The target is the Viral A-type inclusion protein from Zhouia, or possibly one domain of it.

Target sequence: MKTIKTAFSLFALLLMISCGNDNSKQEVFDSLKKEVLKVHDEVMPKMGKINTLITELDSKIDTTEMGKSYEKAKQELEESHDMMMSWMKNFGDQFGGTIAKDSLDKKIQLLEQEDIKVNDLKEKINSSIKNAEDLLGNQ

Starting minibinder: MNALAEFFLDRLEAIAEKYGIEDELEKLIEKYEKIFEKQGPKNDKEEFKIFIKMWQSLAKLVKKKLASGGGKSSKKSKQ

Computed backbone of the complex, before any changes:
């Protein structure tokens, strides 16, 4: 949208001469945040499948051993659903909006931990889906 | 707006910008705002279920955009 690029290009050249470390930390933060969000965005399409599988499993739950297996698979899918919701709320709270410059080192450290958490969440979601699909595919 | 909704809308906007479907997203958001006016979610869990449906709708819009060969079919109006 903005067309002030020519003036900012000249201005950016002058700032590069007096360059400081603060800009590089913002770039590291932005890059890490983007990588974590990429994992989230790749997993989100699977959340619709979770809801479909929960509905199907629910129709098969009974007191038999197989019915109890369906109930356990449903519970694991519900946990996956709730974990993604909680992850999104916590991520928005911690990393939403503008990050104060003097907080960047801490926020970068937290993002590195979040990368581990979002990949663990991905594995949890994938495993709960596969287990439910295996049970429902009369395997 | 709560943190779940802010995060979610930021992701929808980022995806819409990436694929050039901002207008389609605006219509999608308007649709779901009407749904919320009639019967808003009772809690965060029900709100998240609605967000998942919105995400599925956005994914269909992205798929449609990609299938139309890049979306450069402008209509030169008749004159």
């Amino acid at each position: 949208m903005k067309t002030i690029k020519t003036a900012f290009s000249l201005f950016a050249l002058l700032l590069m001469i007096s360059c400081g470390n603060d800009n590089s930390k913002q770039e590291v933060f932005d890059s890490l945040k983007k990588e974590v969000l990429k994992v989230h965005d790749e997993v989100m399409p699977k959340m619709g499948k979770i809801n479909t599988l929960i509905t199907e499993l629910d129709s098969k739950i009974d007191t038999t051993e197989m019915g109890k297996s369906y109930e356990k698979a449903k519970q694991e899918l519900e946990e996956s659903h709730d974990m993604m919701m909680s992850w999104m709320k916590n991520f928005g709270d911690q990393f939403g909006g503008t990050i104060a410059k003097d907080s960047l080192d801490k926020k970068i450290q937290l993002l590195e931990q979040e990368d581990i958490k979002v990949n663990d969440l991905k594995e949890k979601i994938n495993s709960s889906i596969k287990n439910a699909e295996d049970l429902l595919g009369n395997q | 707006m709560n943190a779940l909704a802010e995060f979610f809308l930021d992701r929808l906007e980022a995806i819409a910008e990436k694929y050039g479907i901002e207008d389609e997203l605006e219509k999608l958001i308007e649709k779901y705002e009407k749904i919320f006016e009639k019967q808003g979610p009772k809690n965060d869990k029900e709100e998240f279920k609605i967000f998942i449906k919105m995400w599925q709708s956005l994914a269909k819009l992205v798929k449609k955009k990609l299938a139309s060969g890049g979306g450069k079919s402008s209509k030169k109006s008749k004159q």

Every structure and effect described here came from a structure prediction model, and no binding was measured.

The first variant combined the binder replacements Arg11→Val and Asp44→Glu, and its predicted affinity was far lower. Arg11, in the first helix, had rested against target Leu37 and formed a salt bridge with target Asp41, while Asp44, in the third helix, had paired with target Lys89. Valine cannot make a salt bridge, and glutamate carries its charge farther from the backbone. The model could not place this variant reliably, and the starting design remained the baseline.

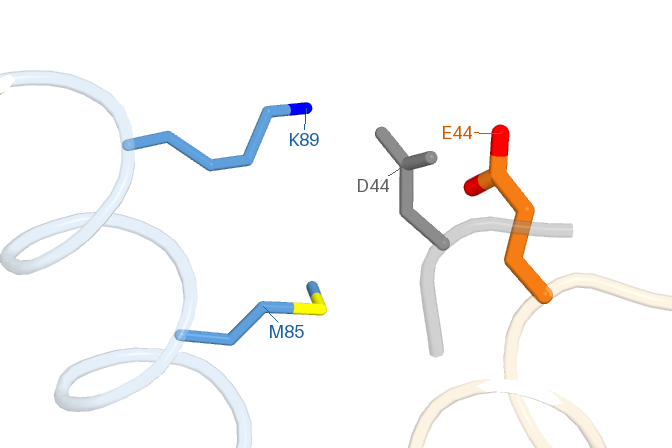
Asp44→Glu near target Met85 and Lys89, overlaid on the baseline pose, with the old side chain gray, the new one orange and target residues blue. Each close-up shows one of several predicted models, with close polar atoms joined by dashes; a bond that most other predictions lack is treated as absent in the text.

Phe7→Tyr with Lys45→Glu was predicted to be strongly deleterious. In the first helix, Phe7 had occupied a largely hydrophobic patch formed by target Leu37, His40, Trp87, Met88, Phe91 and Gly92. In the third, Lys45 had formed a salt bridge with target Asp82. Burying a hydroxyl or setting one acid against another could each be costly, but no dependable binding arrangement emerged to show what happened.

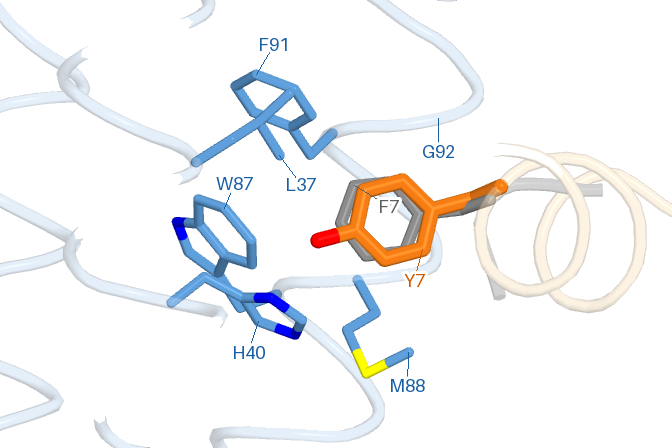
Phe7→Tyr with target Leu37, His40, Trp87, Met88, Phe91 and Gly92.

Predicted affinity was also much lower for Leu4→Asp with Phe48→Tyr. Leu4, near the start of the first helix, had touched target Met85, Met88 and Lys89. Phe48, in the third helix, had nestled among target Met47, His81, Met84, Met85 and Met88. The variant's placement was uncertain, but both replacements brought polar groups to a methionine-rich surface, which probably offers little in exchange for the water they would shed.

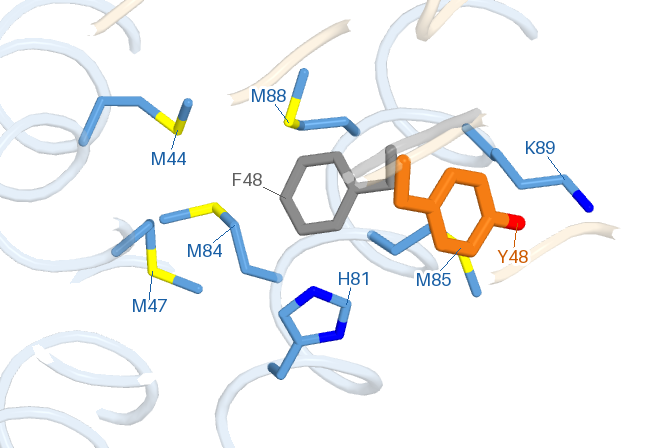
Phe48→Tyr, overlaid on the baseline pose, among target residues including Met47, His81, Met84, Met85 and Met88.

On its own, Phe7→Leu was predicted to be neutral. The smaller leucine retained only target Phe91 from the ring's patch, and binder Leu4 lost target Met85. However, the neighboring binder residue Phe8 picked up target Leu37, His40 and Trp87. One aromatic ring apparently covered for the loss of another. The baseline stayed as it was.

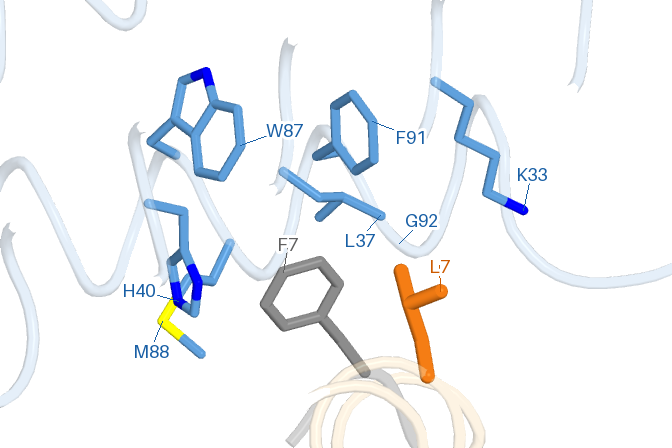
Phe7→Leu with nearby target residues including Leu37, His40, Trp87 and Phe91.

The variant carrying Ala3→Leu and Asp44→Gly left predicted affinity about the same. Ala3, in the first helix, had grazed target Lys89 and Asp93, and leucine only brushed Asp93. Glycine gave up the salt bridge to Lys89 and just skimmed target Met85. The binder also shifted: its Phe7 traded target His40 and Trp87 for Lys33 and Gly96, its Phe8 reached His40, and its Leu4 left Met85. The Asp44 salt bridge thus seemed dispensable in this arrangement, though neither replacement was kept.

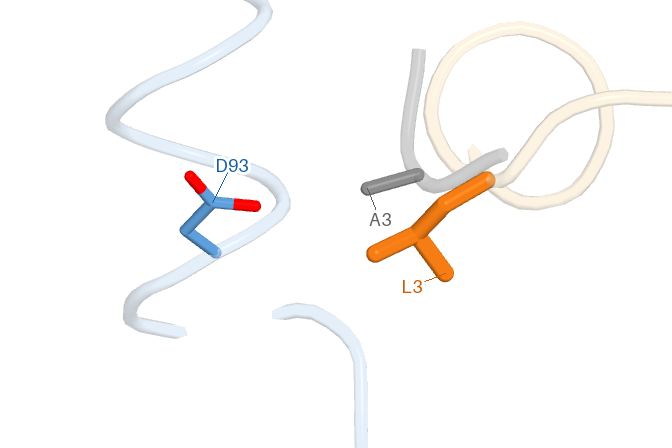
Ala3→Leu beside target Asp93, with the baseline binder overlaid on the new pose.

Phe7→Val together with Ile52→Met was computed to be unfavorable. The binder adopted a different pose, in which valine met target Lys33, Leu37 and Phe91 but no longer His40, Trp87, Met88 or Gly92. Position 52, in the third helix, exchanged target Met47 for Met85 and Met88. Valine may have been too small to hold the original arrangement, although the new methionine could also have pulled it out of register.

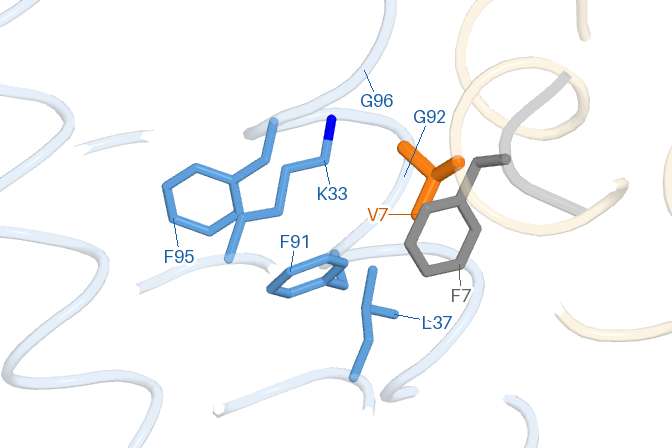
Phe7→Val near target Lys33, Leu37 and Phe91, with the baseline binder overlaid on the new pose.

The single replacement Phe7→Trp lowered predicted affinity. Tryptophan kept target Leu37, His40, Met88 and Phe91 but lost Trp87 and Gly92. Elsewhere, binder Leu4 came away from target Met85, and binder Phe48 from target Met47. The larger ring probably fitted the patch less well and disturbed the seating of both contacting helices.

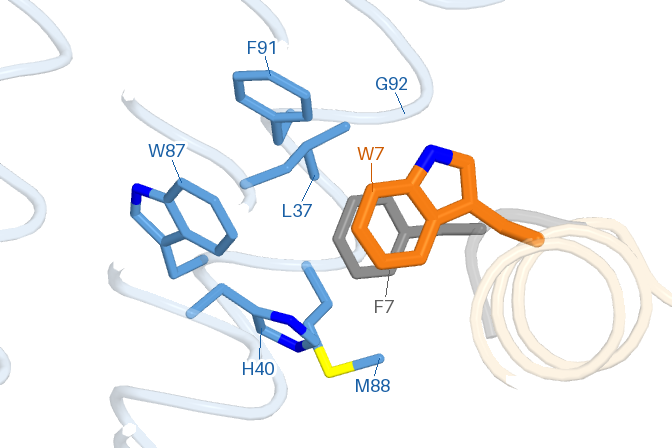
Phe7→Trp with target Leu37, His40, Trp87, Met88, Phe91 and Gly92.

Pairing Ala3→Leu with Lys45→Arg made little difference to predicted affinity. Leucine now made firmer contact with target Asp93, and arginine preserved the salt bridge to target Asp82, while binder Lys49 lost touch with target His81. Either basic side chain appeared able to serve at position 45. The starting design was still the baseline.

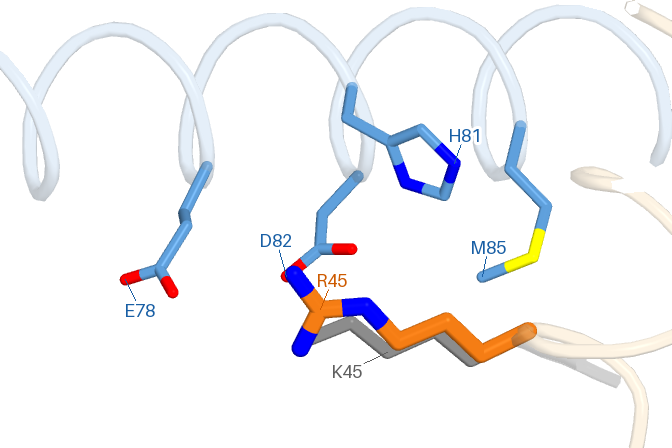
Lys45→Arg with target Glu78, His81, Asp82 and Met85.

Ala59→Val, farther along the third helix, was predicted to be beneficial. Neither alanine nor valine contacted the target consistently, though binder Phe48 gained a contact with target Met44. The extra bulk may have adjusted how the helix sat, but the contacts gave no direct explanation. This variant became the baseline.

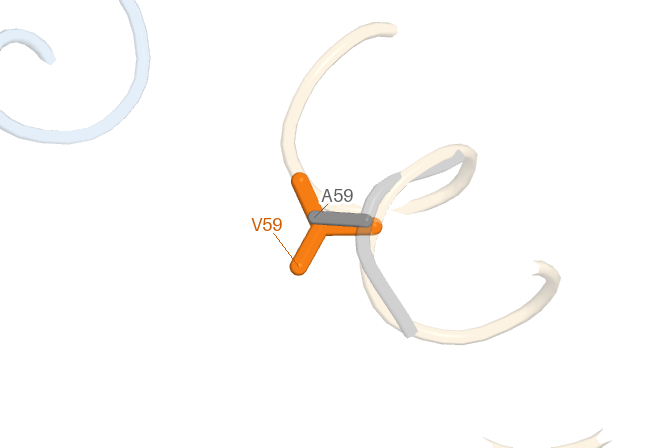
Ala59→Val, with no target residue close enough to be drawn.

With Phe7→Glu and Phe48→Tyr, predicted affinity fell far below the new baseline. One replacement put a charge where a ring had met target Leu37, Trp87 and Phe91, and the other added a hydroxyl among the target's methionines. The model found no convincing way to seat the binder. As in the earlier variant with Tyr48, a second hydrophobic position had been altered too, so tyrosine's own effect remained unknown.

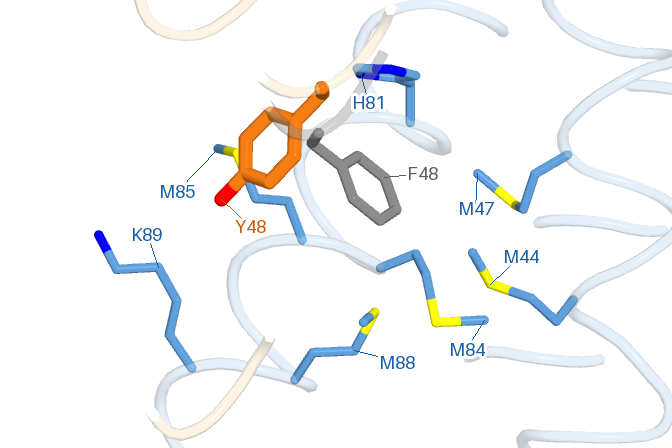
Phe48→Tyr, overlaid on the baseline pose, among target residues including Met44, Met47, Met84, Met85 and Met88.

Ala3→Asn combined with Phe7→Trp was computed to be highly unfavorable. Asparagine lost alanine's light contacts with target Lys89 and Asp93 and only grazed Gly92. Tryptophan touched target Leu37, His40, Met88 and Gly92 and formed a hydrogen bond to the Met88 backbone, but it missed Trp87 and Phe91. The hydrogen bond apparently could not offset the lost aromatic contacts, the polar residue at position 3, or both.

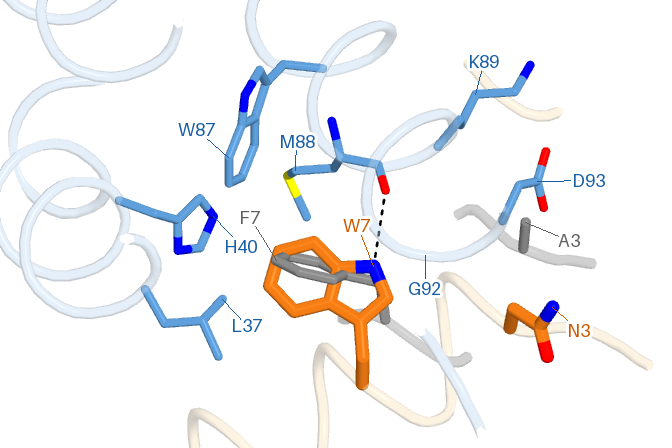
Phe7→Trp and Ala3→Asn with target residues including Leu37, His40, Met88, Gly92 and Asp93.

Arg11→Lys, made alone, gave a much lower predicted affinity. Arginine had lain against target Leu37 while pairing with target Asp41, and with lysine the binder had no well-defined position. Because the charge was unchanged, the site probably depended on arginine's longer reach or its flat guanidinium group, which can donate several hydrogen bonds. That would also fit the result for the earlier variant containing Val11.

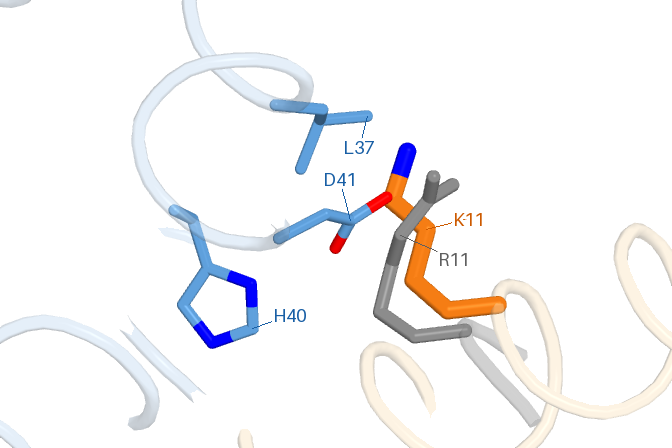
Arg11→Lys, overlaid on the baseline pose, beside target Leu37, His40 and Asp41.

In a binder loop, Gly40→Asn was predicted to be neutral. Neither residue engaged the target in a lasting way, and the only contact lost was between binder Lys49 and target His81. The loop seemed to tolerate a small polar side chain without gaining from it, so glycine stayed.

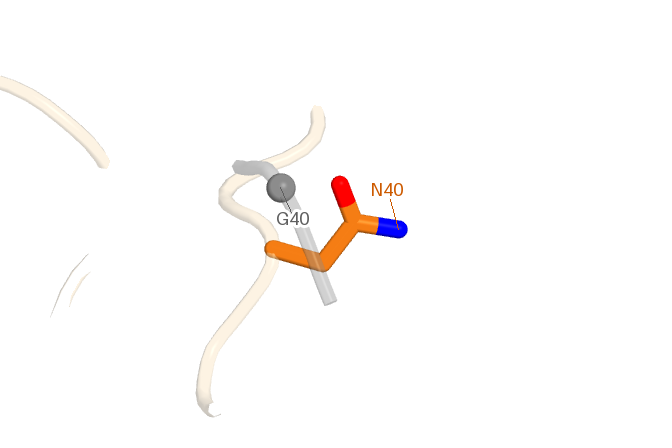
Gly40→Asn, with no target residue within drawing range.

A variant with Phe7→Trp and Ile52→Tyr was predicted to be severely deleterious. It enlarged both the ring in the patch around target Trp87 and the compact side chain that had touched target Met47. Crowding is a plausible reason, given the effect of Trp7 alone, but the modelled complex was too uncertain to reveal what tyrosine added.

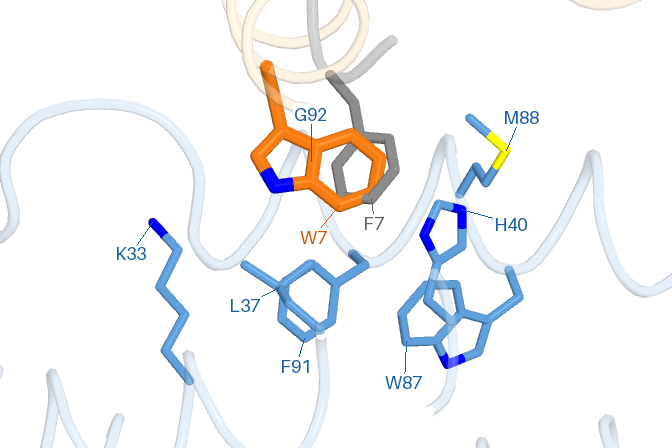
Phe7→Trp with target residues including Leu37, His40, Trp87, Met88 and Phe91.

Predicted affinity was lower with Lys45→Phe. In the baseline, lysine formed its salt bridge with target Asp82 and also lay against target Met85. Phenylalanine lost both and touched target His81 instead. Together with the tolerance for arginine, this suggested that position 45 was better served by a long, positively charged side chain than by a hydrophobic ring.

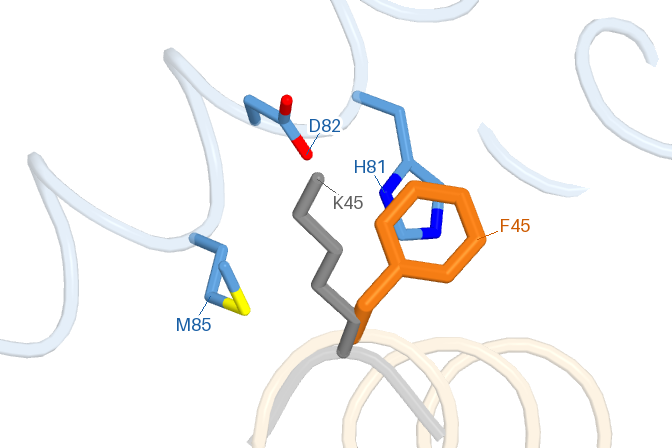
Lys45→Phe with target His81, Asp82 and Met85.

Ala3→Ile with Trp55→Phe was computed to be favorable. Where alanine had only grazed the surface, isoleucine settled against target Lys89, Gly92 and Asp93. In the third helix, phenylalanine kept tryptophan's contacts with target Asp41 and Met44 and exchanged His40 for Pro45. Binder Gln56 gained a hydrogen bond to the Pro45 backbone, and binder Asp44 lay closer against Lys89. The smaller ring may have let the helix approach Pro45 while isoleucine filled space near Gly92, but their contributions could not be separated. Both entered the baseline.

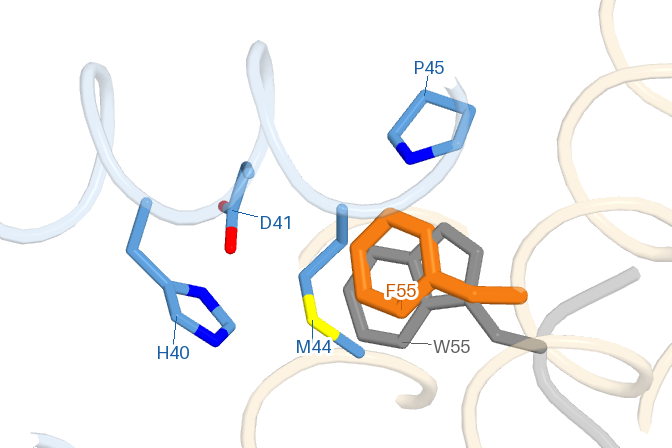
Trp55→Phe with target His40, Asp41, Met44 and Pro45.

Glu13→Lys in the first helix and Ser57→Asp in the third gave a higher predicted affinity. Neither position had a persistent target contact before or after, so the contacts did not explain the gain. A change in the binder's own charge distribution or helix stability was one possibility. Both replacements were carried forward.

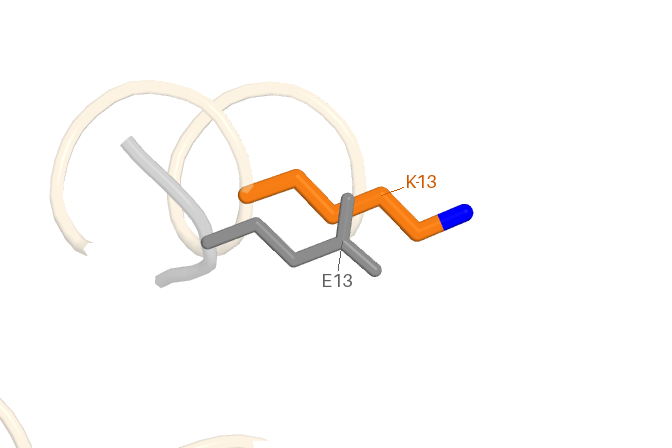
Glu13→Lys, with no target residue near enough to appear.

Lys49→Asn, in the third helix, was predicted to be strongly deleterious. In this baseline, lysine reached target Asn51. The shorter asparagine formed a hydrogen bond with target His81 instead, and binder Gln56 lost its contact with the side of target Pro45. Lysine's reach may have helped hold this helix in place, and asparagine is also less suited to helices. The new hydrogen bond did not rescue the variant.

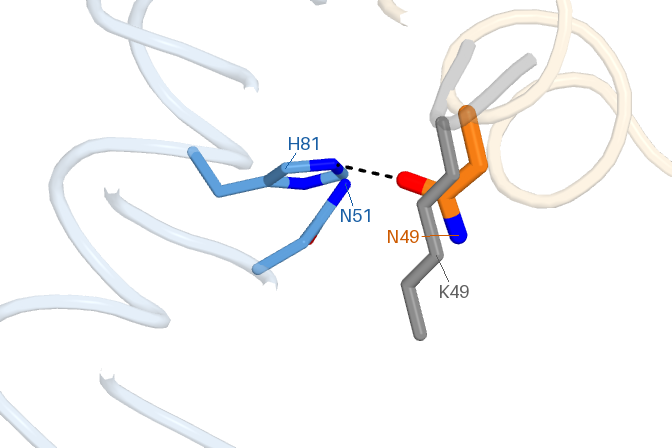
Lys49→Asn with target Asn51 and His81.

For Phe7→Leu with Asp44→Tyr, predicted affinity was far lower. Leucine touched target Leu37, Phe91 and Gly96, giving up His40, Trp87 and Met88. Tyrosine lay against target Met85 and Lys89 and replaced the salt bridge with a hydrogen bond to the Lys89 backbone. Binder Phe8, Arg11 and Phe51 gained contacts with target His40, Asp41 and Met44, respectively, but binder Ile3 left Lys89 and Asp93, and binder Leu4 left Met85. Leu7 had been neutral earlier, which casts suspicion on the bulky tyrosine, although leucine could have behaved differently in this baseline.

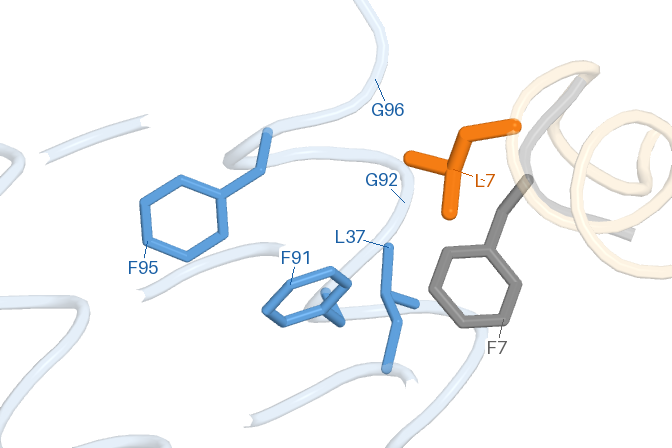
Phe7→Leu near target Leu37, Phe91 and Gly96, with the baseline binder overlaid on the new pose.

The best design overall carried Ala3→Ile, Glu13→Lys, Trp55→Phe, Ser57→Asp and Ala59→Val. Its predicted affinity was far higher than that of the starting design, and its interface was modelled with confidence.

Final sequence: MNILAEFFLDRLKAIAEKYGIEDELEKLIEKYEKIFEKQGPKNDKEEFKIFIKMFQDLVKLVKKKLASGGGKSSKKSKQ

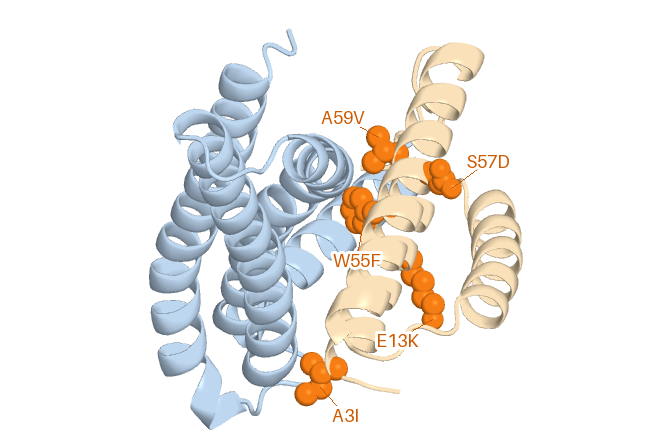
The final complex, with the target pale blue, the binder pale orange and side chains that differ from the start shown as orange spheres.

Against this target, the predictions favor a hydrophobic center presented by the binder's first and third helices. Binder Phe7 covers the patch around target Leu37, Trp87 and Phe91, while binder Phe48 sits among target Met44, Met47, Met84, Met85 and Met88, supported by binder Leu4, Phe8 and Ile52. Phenylalanine is the safest choice at position 7: leucine was tolerated alone, but every variant with tryptophan had lower predicted affinity. Variants with added polarity at positions 4, 7 or 48 fared very poorly, though each carried two replacements.

Around that center, the predictions favor arginine specifically at binder position 11 for target Asp41, lysine or arginine at 45 for target Asp82, and lysine at 49 for target Asn51. Binder Asp44 pairs with target Lys89, but that bridge could be lost without a predicted cost in one shifted pose. Medium-sized hydrophobic side chains suit the edges, with binder Ile3 beside target Gly92, and binder Phe55 and Val59 joining Gln56 around target Pro45. The changes to avoid are those that crowd the center, bring polar groups into it, shorten the basic side chains at its rim, or trade established contacts for an isolated hydrogen bond.